A histidine in a loop, flanked by an arginine and lysines, marks the site considered here, and an acidic stretch of loop and helix lies beside it. The target is a uracil-DNA glycosylase-like domain-containing protein from the Patescibacteria group, and the binder is an antibody Fv.

Target sequence: MNKLLKLRDKIINEFYVKDWREVWFFPQFKNIKGVEKVKGYLGTDPIVFLSINPSYGSYPSPADIFYYENLQQQGFANAHLTDLFKVKIKNDEVDETLANKSELARAIKLLNEELEIIKPKLVVAVGKRHKKLYESVIGNKYPVYLIPHYSQRYNDNTKQKQFRSALRAVKVKYEKL

Starting Fv: VH: QVQLVQSGAEVKKPGSSVKVSCKASGGSLRNLVVSWVRQAPGQGLEWMGWIFLSSGQSNYAQKFQGRVIITADESSNTAYMELNSLKSEDTAVYYCAKLKVERTSDEPGSFAFYIQIWGQGTMVTVSS VL: DIVLTQTPLSLPVSLGDQASISCRSSQSLLYSDGNSYLHWYLQKPGQSPKLLIYKASNRASGVPDRFSGSGSGTDFTLKISRVEAEDLGVYFCSQGSLDGPITFGAGTKLELK

Modelled complex:
């Protein structure tokens, strides 16, 4: 907990001073009805849910709420939730950010510091598009399991079931570790 | 929508230098990548180099290595192209352009570019 | 460097004609994502170039459907189903990657007979 808070303050002070309270810090999580137990960045269980960047739009979105509800229901309320980039990035600018070598290297360094604090048994990579990136960044140090991104699953009953099934598979795998 | 506005036309003598500015406005300017491309009168397009405004990460065409300096001022959203030791063959319209970056596979570092938006061009004339 | 060879260099047409322009790459532009990263630009007289087609076949925003791109790997074609006066100018194919130079074809001038 204290090490995570110190790392958060380092990120805010050195790299990301704006909008940090809106994306992955718990003041807004605590006020989201129905998902109050989800710890987000402050989760300390040795399982990490990792995506590329926070949503650009308003937080929380319906997709975020769907995601947190399913995490809570599957027993992942105290899982550590994080992103490779700690700032909001428009969807059509993600590739420019990934191609910016200095920004990517800084993000990887911060993520590695974060994972050394959590010491995860499993990193759950959220989204298919970045599989090999996640594997190259962290796959030599931690087991990586890929699931579909929740943002394309929340608004369709069949796709919602696919996402929930992926989370149940994560739970089975995590319990064997 | 991003717009690119370049500095005005210039007339230069051989052996001198020119510095063309390119100011970006509108849209989202985070991780903007600006390329410089020139076109001599009646000729095709020739890539000179690109720069990430936020980090200064850049790449130059081999032909211009040592003569061109591409820089950026992130606080003003402005890229610059300076071409040194001008010759008459450097007479051209110089374009700045916004690159779109696309990942070409899930392999790390696999990216391709295309020019999404062009500036209006800056005529540079080199004559004695 | 990847060389792009355009044919023809000059294409005289009448308004209403179908036009076809070829671009051949010295190396495959097909990536493992299944896309070919070959792009087309139009430069109208006195204007800056403008994006027409990206990734071989995708029309840029605002480009009429009479423009179509096709091809994969090394051989690419731009077609105009019915040439209009506003289509006249020079067409360039292009490619570029993070690790290599951006290169252009020599251009194809679409002009009235």
């Amino acid at each position: 907990m204290n090490k995570l808070l110190k790392l958060r303050d380092k990120i805010i002070n050195e790299f990301y001073v704006k909008d940090w309270r809106e994306v992955w810090f718990f003041p807004q999580f605590k006020n989201i009805k129905g998902v109050e137990k989800v710890k987000g960045y402050l989760g300390t269980d040795p399982i990490v849910f990792l995506s590329i960047n926070p949503s650009y739009g308003s937080y929380p979105s319906p997709a975020d709420i769907f995601y947190y509800e399913n995490l809570q229901q599957q027993g992942f309320a105290n899982a550590h939730l994080t992103d490779l980039f700690k700032v909001k990035i428009k969807n059509d600018e993600v590739d420019e950010t990934l191609a910016n070598k200095s920004e990517l290297a800084r993000a990887i360094k911060l993520l590695n510091e974060e994972l050394e604090i959590i010491k995860p048994k499993l990193v759950v990579a959220v989204g298919k598009r970045h599989k090999k990136l996640y594997e190259s960044v962290i796959g030599n140090k931690y087991p990586v399991y890929l699931i579909p991104h929740y943002s394309q699953r929340y608004n369709d009953n069949t796709k919602q079931k696919q996402f929930r099934s992926a989370l149940r598979a994560v739970k089975v795998k995590y319990e064997k570790l | 929508q991003v717009q690119l506005v370049q500095s005005g036309a210039e007339v230069k003598k051989p052996g001198s230098s020119v510095k063309v500015s390119c100011k970006a406005s509108g849209g989202s300017l985070r991780n903007l990548v600006v390329s410089w491309v020139r076109q001599a009168p009646g000729q095709g397009l020739e890539w000179m180099g690109w720069i990430f405004l936020s980090s200064g990460q850049s790449n130059y065409a081999q032909k211009f290595q040592g003569r061109v300096i591409i820089t950026a001022d992130e606080s003003s959203n402005t890229a610059y192209m300076e071409l040194n030791s001008l010759k008459s063959e450097d007479t051209a319209v110089y374009y700045c352009a916004k690159l779109k970056v696309e990942r070409t596979s899930d392999e790390p570092g696999s990216f391709a570019f295309y020019i999404q938006i062009w500036g209006q061009g800056t005529m540079v004339t080199v004559s004695s | 460097d990847i060389v792009l060879t355009q044919t023809p260099l000059s294409l005289p047409v009448s308004l209403g004609d179908q036009a076809s322009i070829s671009c051949r790459s010295s190396q495959s532009l097909l990536y493992s994502d299944g896309n070919s990263y070959l792009h087309w630009y139009l430069q109208k007289p006195g204007q800056s170039p403008k994006l027409l087609i990206y990734k071989a076949s995708n029309r840029a925003s605002g480009v009429p459907d009479r423009f179509s791109g096709s091809g994969s790997g090394t051989d690419f074609t731009l077609k105009i189903s019915r040439v209009e006066a506003e289509d006249l100018g020079v067409y360039f194919c292009s490619q570029g990657s993070l690790d290599g130079p951006i290169t252009f074809g020599a251009g194809t001038k679409l002009e009235l007979k």

Numbering runs sequentially along each chain, without an antibody scheme. All structures and binding changes are computed, not measured. Each design is made from, and compared with, the incumbent, the best design so far.

## Design 1: heavy N31Y and F52Q

Heavy N31, in CDR-H1, touches target E96 and hydrogen-bonds to T97 and N100. Heavy F52, in CDR-H2, rests against target A99 and N100. Once N31Y and F52Q are considered, binding is expected to fall far below the incumbent's.

No reliable pose emerges. Crowding at 31 or loss of the ring at 52 could be responsible, and the start remains the incumbent.

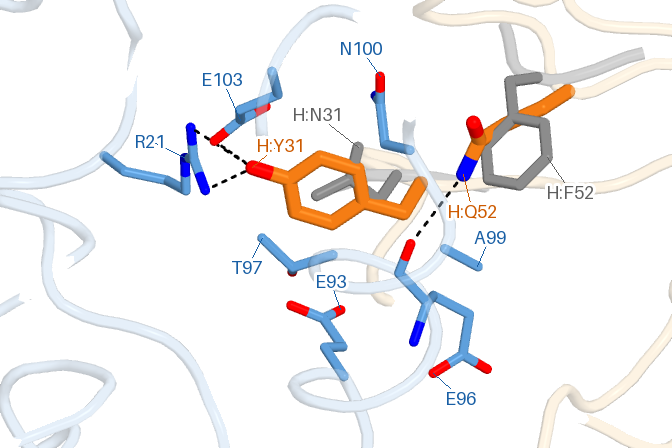
Heavy N31Y and F52Q near target E96, T97, A99 and N100, with old side chains gray, new ones orange and target residues blue. Only one of the repeated predictions is pictured each time, with dashes for its possible hydrogen bonds; the description keeps to bonds found in a majority of the models.

## Design 2: heavy F111L

Heavy F111, in CDR-H3, lies against target D95, L98 and A99. With F111L in place, predicted binding is much weaker than the incumbent's.

The complex cannot be modelled with confidence, and the swap is dropped. Leucine is still hydrophobic, so the ring's size and shape probably matter.

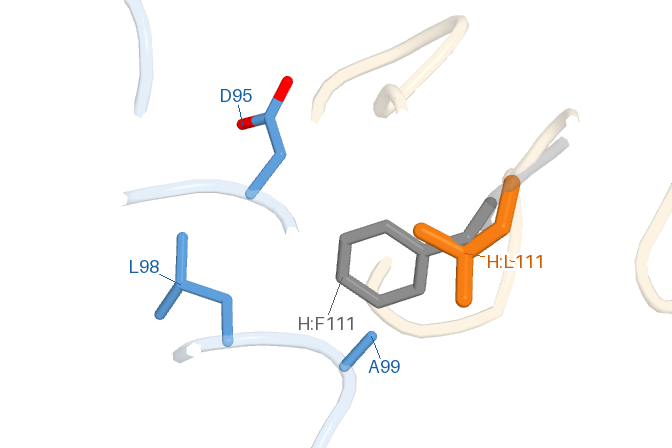
Heavy F111L beside target D95, L98 and A99.

## Design 3: heavy N31H, R103W and D106V

Heavy N31 bonds to target T97 and N100. In CDR-H3, heavy R103 hydrogen-bonds to target D95 and H130 but lies against the like-charged R129, while heavy D106 touches target K132. Once N31H, R103W and D106V are made, the predicted interaction is severely undermined.

Without a dependable pose, the three effects cannot be separated. None of the swaps is kept.

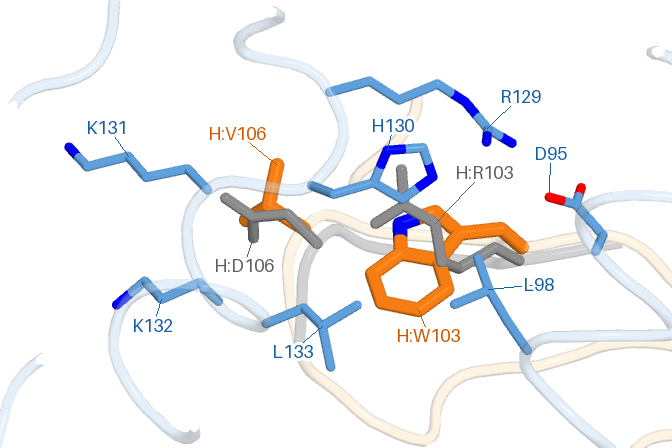
Heavy R103W and D106V near target D95 and R129 through L133.

## Design 4: heavy S28A and N31D

Heavy S28, in CDR-H1, touches target K90 and hydrogen-bonds to E93, and heavy N31 bonds to target T97 and N100. What S28A and N31D do, basically, is reduce predicted binding.

Heavy A28 only grazes its old partners. Heavy D31 keeps its bonds but brings negative charge near target E103. The lost hydroxyl and the repulsion plausibly outweigh a new salt bridge from heavy R30 to target D19. The incumbent stands.

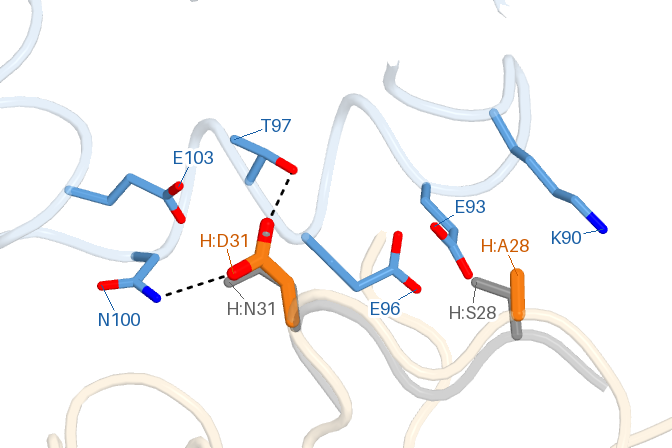
Heavy S28A and N31D near target K90, E93, T97, N100 and E103.

## Design 5: heavy S54Y and S55I

Heavy S54 and S55, in CDR-H2, both hydrogen-bond to target N100. Once S54Y and S55I are considered, binding is expected to drop steeply.

The variant finds no convincing placement and is discarded. Two bulky residues may simply not fit where the serines approach the asparagine.

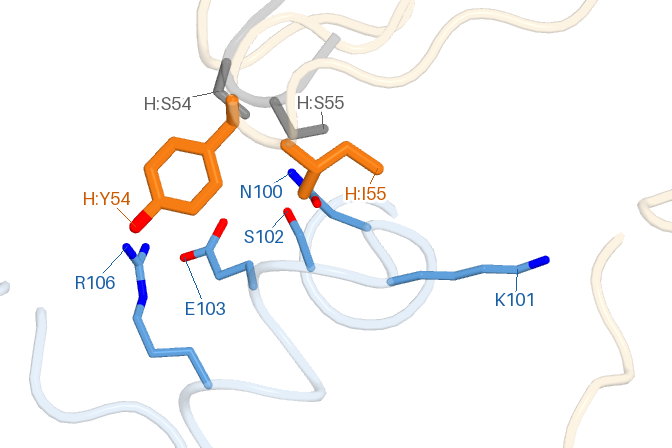
Heavy S54Y and S55I, laid onto the earlier design's pose, near target N100 through E103.

## Design 6: heavy V33M and F111W

Heavy V33, in CDR-H1, brushes target E96, and heavy F111 covers target D95, L98 and A99. With V33M and F111W in place, predicted binding is far weaker.

The pose is unresolved, and neither swap is kept. Tryptophan may overfill a space that leucine underfills, although the methionine could also be responsible.

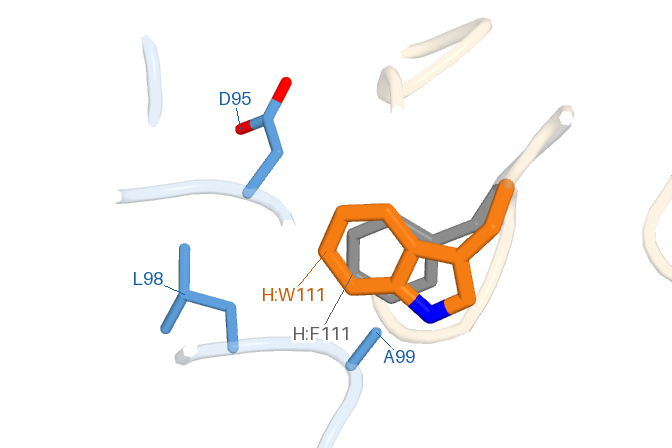
Heavy F111W beside target D95, L98 and A99.

## Design 7: heavy N31S, E102V and R103Y

Heavy N31 bonds to target T97 and N100, heavy E102 skims target D95, and heavy R103 meets target D95, R129 and H130. Once N31S, E102V and R103Y are made, the predicted interaction is strengthened, giving a new incumbent.

Heavy S31 now touches target E93, and heavy V102 makes only slight contact. Heavy Y103 lies against target R129 and H130, with backbone hydrogen bonds to D95 and R129. Heavy R30 gains a salt bridge to target D19, while heavy D106 and E107 lose contact with target K132. Relief of like-charge repulsion at 102 and 103 may help, but no single swap can be credited.

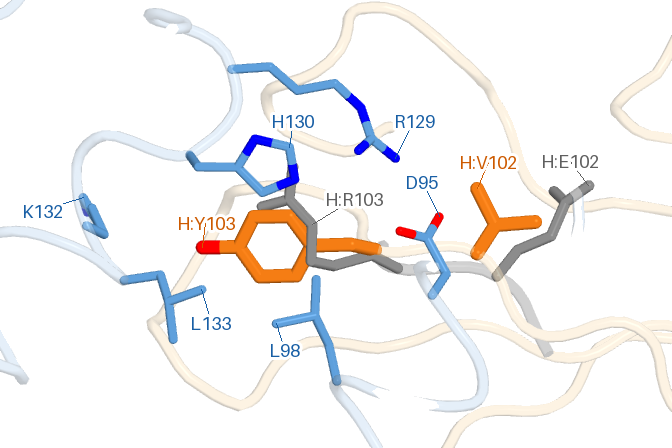
Heavy R103Y and E102V near target D95, R129 and H130.

## Design 8: heavy F111L

In the new incumbent, heavy F111 touches target L98 and A99. What F111L does here, basically, is cut predicted binding sharply.

Again there is no trustworthy pose. The same result in two backgrounds suggests that this patch needs phenylalanine's broad face, and F111 stays.

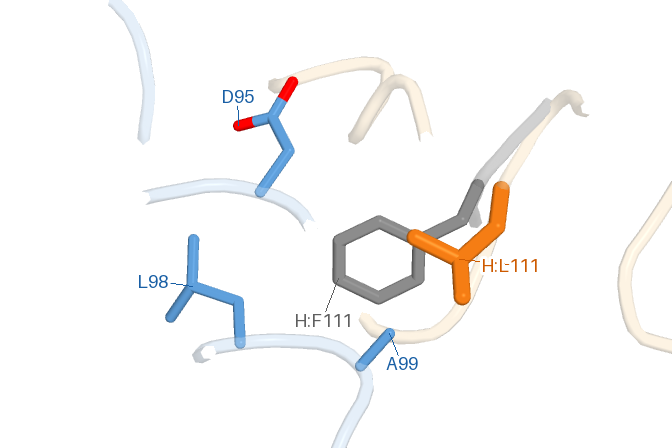
Heavy F111L near target D95, L98 and A99.

## Design 9: heavy S105D

Heavy S105, in CDR-H3, hydrogen-bonds to the backbone of target R129. Once S105D is considered, binding is expected to increase, and this design becomes the incumbent.

Heavy D105 nestles against target H130 and K132 and bonds to the backbone of K131 and K132. Heavy Y103 also gains a bond to the target L133 backbone, though its packing against R129 is lost. Target K131 begins a helix, and the exposed backbone NH groups at a helix start suit a carboxylate. That, with the surrounding positive charge, probably explains the gain.

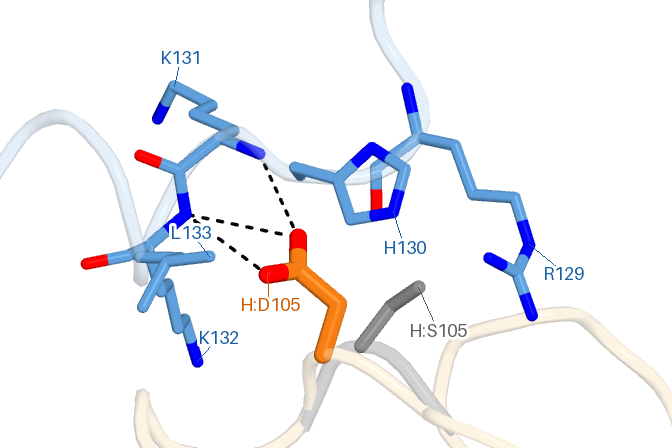
Heavy S105D beside target R129 through L133.

## Design 10: heavy R30K and A112I

Heavy R30, in CDR-H1, makes a backbone hydrogen bond to target E93 and a salt bridge to E103. Heavy A112, in CDR-H3, has no lasting target contact. With R30K and A112I in place, predicted binding is stronger, and both swaps carry forward.

Heavy K30 only brushes target E93, and heavy I112 stays off the target, so their own contacts do not explain the result. Heavy D105 adds contacts with target R129 and K131, perhaps through an indirect settling of the loop.

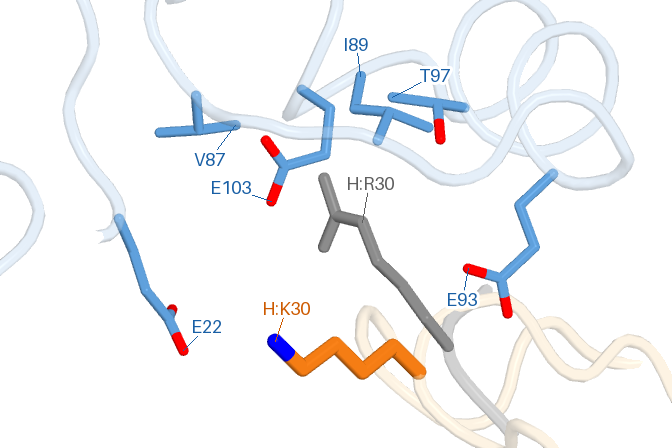
Heavy R30K near target E93, T97 and E103.

## Design 11: heavy V101A

Heavy V101, in CDR-H3, touches target D95 and E96 and bonds to E96 through its backbone. Once V101A is made, the predicted interaction is preserved at about the same level.

Alanine retains these contacts, with minor shifts elsewhere, suggesting that the backbone matters more than valine's branches. The incumbent keeps its valine.

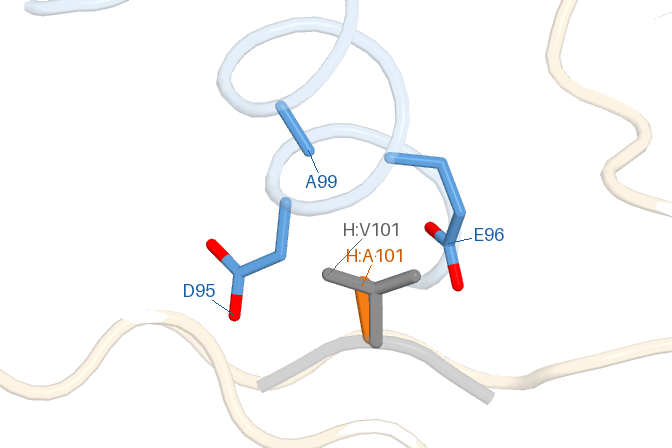
Heavy V101A beside target D95, E96 and A99.

## Design 12: heavy F52K

Heavy F52 rests on target A99 and N100. What F52K does, basically, is reduce predicted binding drastically.

No credible pose remains, and the swap is dropped. A flexible, charged chain is probably a poor substitute for a flat ring here. Design 1, which also removes the ring, fits that reading.

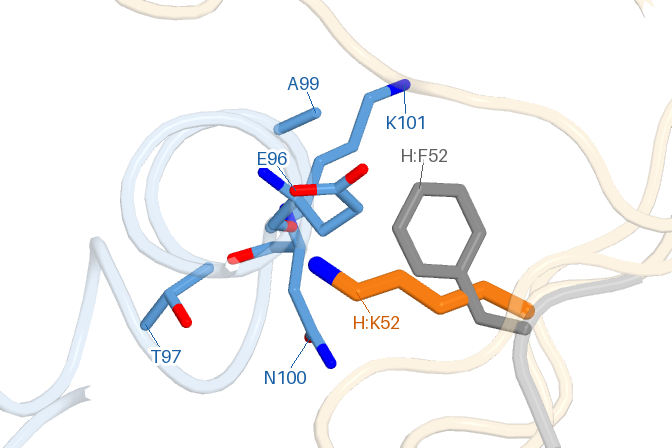
Heavy F52K, laid onto the earlier design's pose, near target A99, N100 and K101.

## Design 13: heavy Q57E and Y103M

Heavy Q57, in CDR-H2, touches target K101 and bonds to the backbone of A99 and K101. Heavy Y103 contacts target D95, L98 and H130. Once Q57E and Y103M are considered, binding is expected to decrease greatly.

Heavy E57 loses the bond to target A99, plausibly because glutamate lacks an amide donor. Heavy M103 reaches target R129 but leaves L98, and heavy D105 loses contact with target R129 and K131. Either swap could be costly, and the incumbent stands.

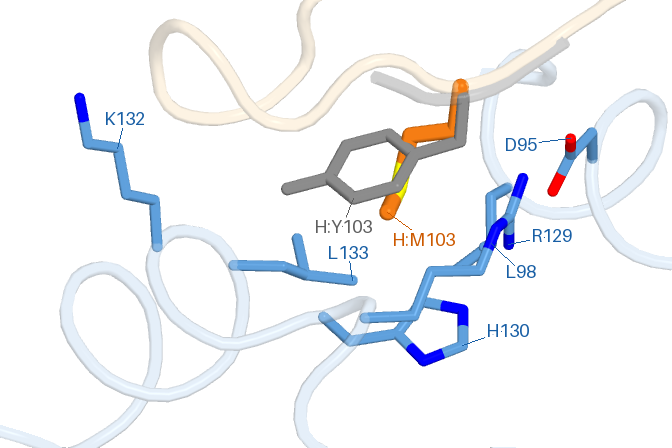
Heavy Y103M near target D95, L98, R129 and H130.

## Design 14: heavy L99F, Y103F and P108R

In CDR-H3, heavy L99 grazes target E96, heavy Y103 meets target D95, L98 and H130, and heavy P108 leans on target K132 and S136. With L99F, Y103F and P108R in place, predicted binding is much weaker.

Heavy F99 remains marginal and heavy F103 broadens its contacts, but heavy R108 makes no stable contact, and heavy D106 loses its backbone bond to target K132. Trading a rigid proline for positive charge near lysines is a plausible cause, though it is not isolated. All three swaps are dropped.

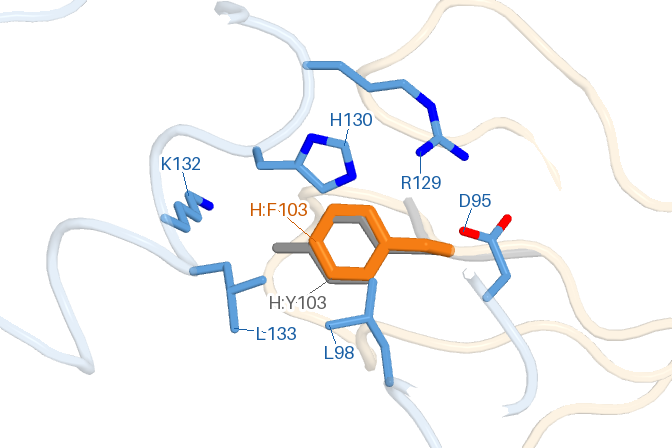
Heavy Y103F near target D95, L98, R129, H130 and L133.

## Design 15: heavy V102S, Y103M and D105S

Heavy V102 skims target D95, heavy Y103 contacts target D95, L98 and H130, and heavy D105 engages target R129 through K132. Once V102S, Y103M and D105S are made, the predicted interaction is badly undermined.

Heavy S102 remains peripheral, heavy M103 keeps only its backbone bond to target D95 and its contact with H130, and heavy S105 disengages. Losing the aspartate likely contributes, as design 9 suggests. New hydrogen bonds from CDR-H2 do not compensate, and the incumbent stays.

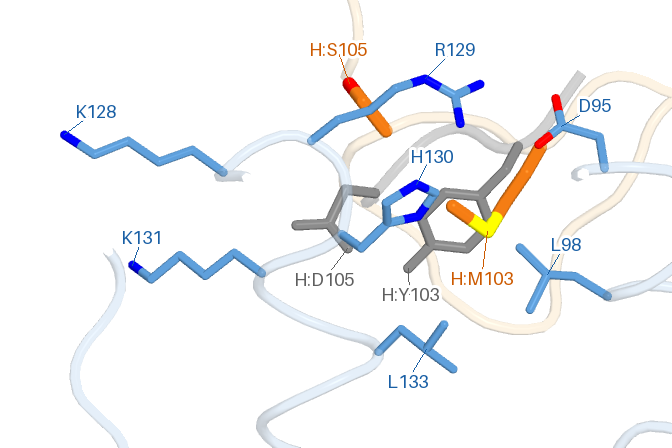
Heavy Y103M and D105S near target D95, L98 and R129 through K131.

## Design 16: heavy S31H and L99K

Heavy S31 touches target E93 and E96, and heavy L99 brushes E96. What S31H and L99K do, basically, is lower predicted binding by a wide margin.

Heavy H31 shifts to bond with target T97 and E103, heavy K99 stays marginal, and heavy D105 loses contact with target R129 and K131. The larger residue at 31 may displace the binder, though the lysine could instead disturb CDR-H3. Neither swap is kept.

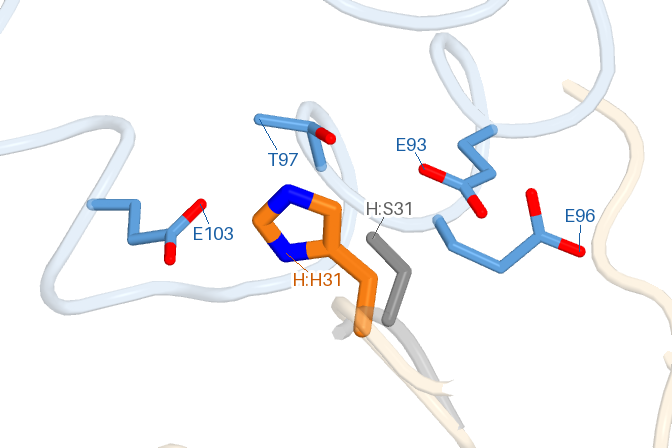
Heavy S31H near target E93, E96, T97 and E103.

## What the target wants

Design 10 is the best overall, with a confidently modelled interface and predicted binding far stronger than the start's. It carries heavy R30K, N31S, E102V, R103Y, S105D and A112I.

Final Fv: VH: QVQLVQSGAEVKKPGSSVKVSCKASGGSLKSLVVSWVRQAPGQGLEWMGWIFLSSGQSNYAQKFQGRVIITADESSNTAYMELNSLKSEDTAVYYCAKLKVVYTDDEPGSFIFYIQIWGQGTMVTVSS VL: DIVLTQTPLSLPVSLGDQASISCRSSQSLLYSDGNSYLHWYLQKPGQSPKLLIYKASNRASGVPDRFSGSGSGTDFTLKISRVEAEDLGVYFCSQGSLDGPITFGAGTKLELK

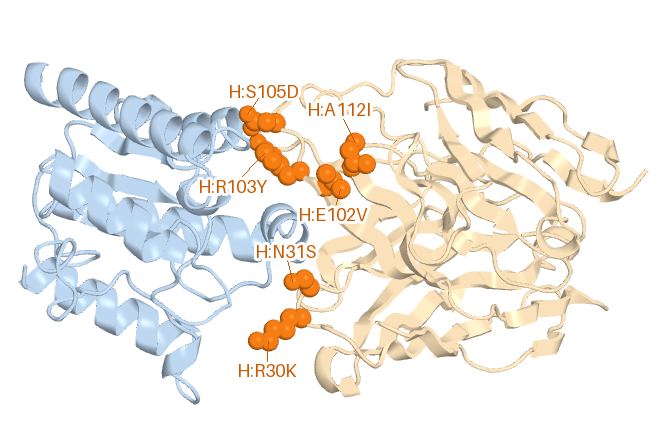
The whole final complex, with the target pale blue, the binder pale orange and side chains that differ from the start as orange spheres.

The heavy chain carries the interface. The predictions most clearly favor phenylalanine at heavy 52 and 111, covering target L98 through N100, and aspartate at heavy 105, facing the helix that starts at target K131. On evidence from combined swaps, they favor tyrosine at heavy 103 against target H130, proline at heavy 108, glutamine at heavy 57, and serines at heavy 28, 31 and 54. Heavy K100 supplies a salt bridge to target E96, though no swap tests it, and heavy 101 accepts valine or alanine.

The predictions argue against replacing either phenylalanine and, more tentatively, against bulk at heavy 31, 54 and 55, negative charge near target E103, and arginine facing the target's basic stretch from R129 to K132.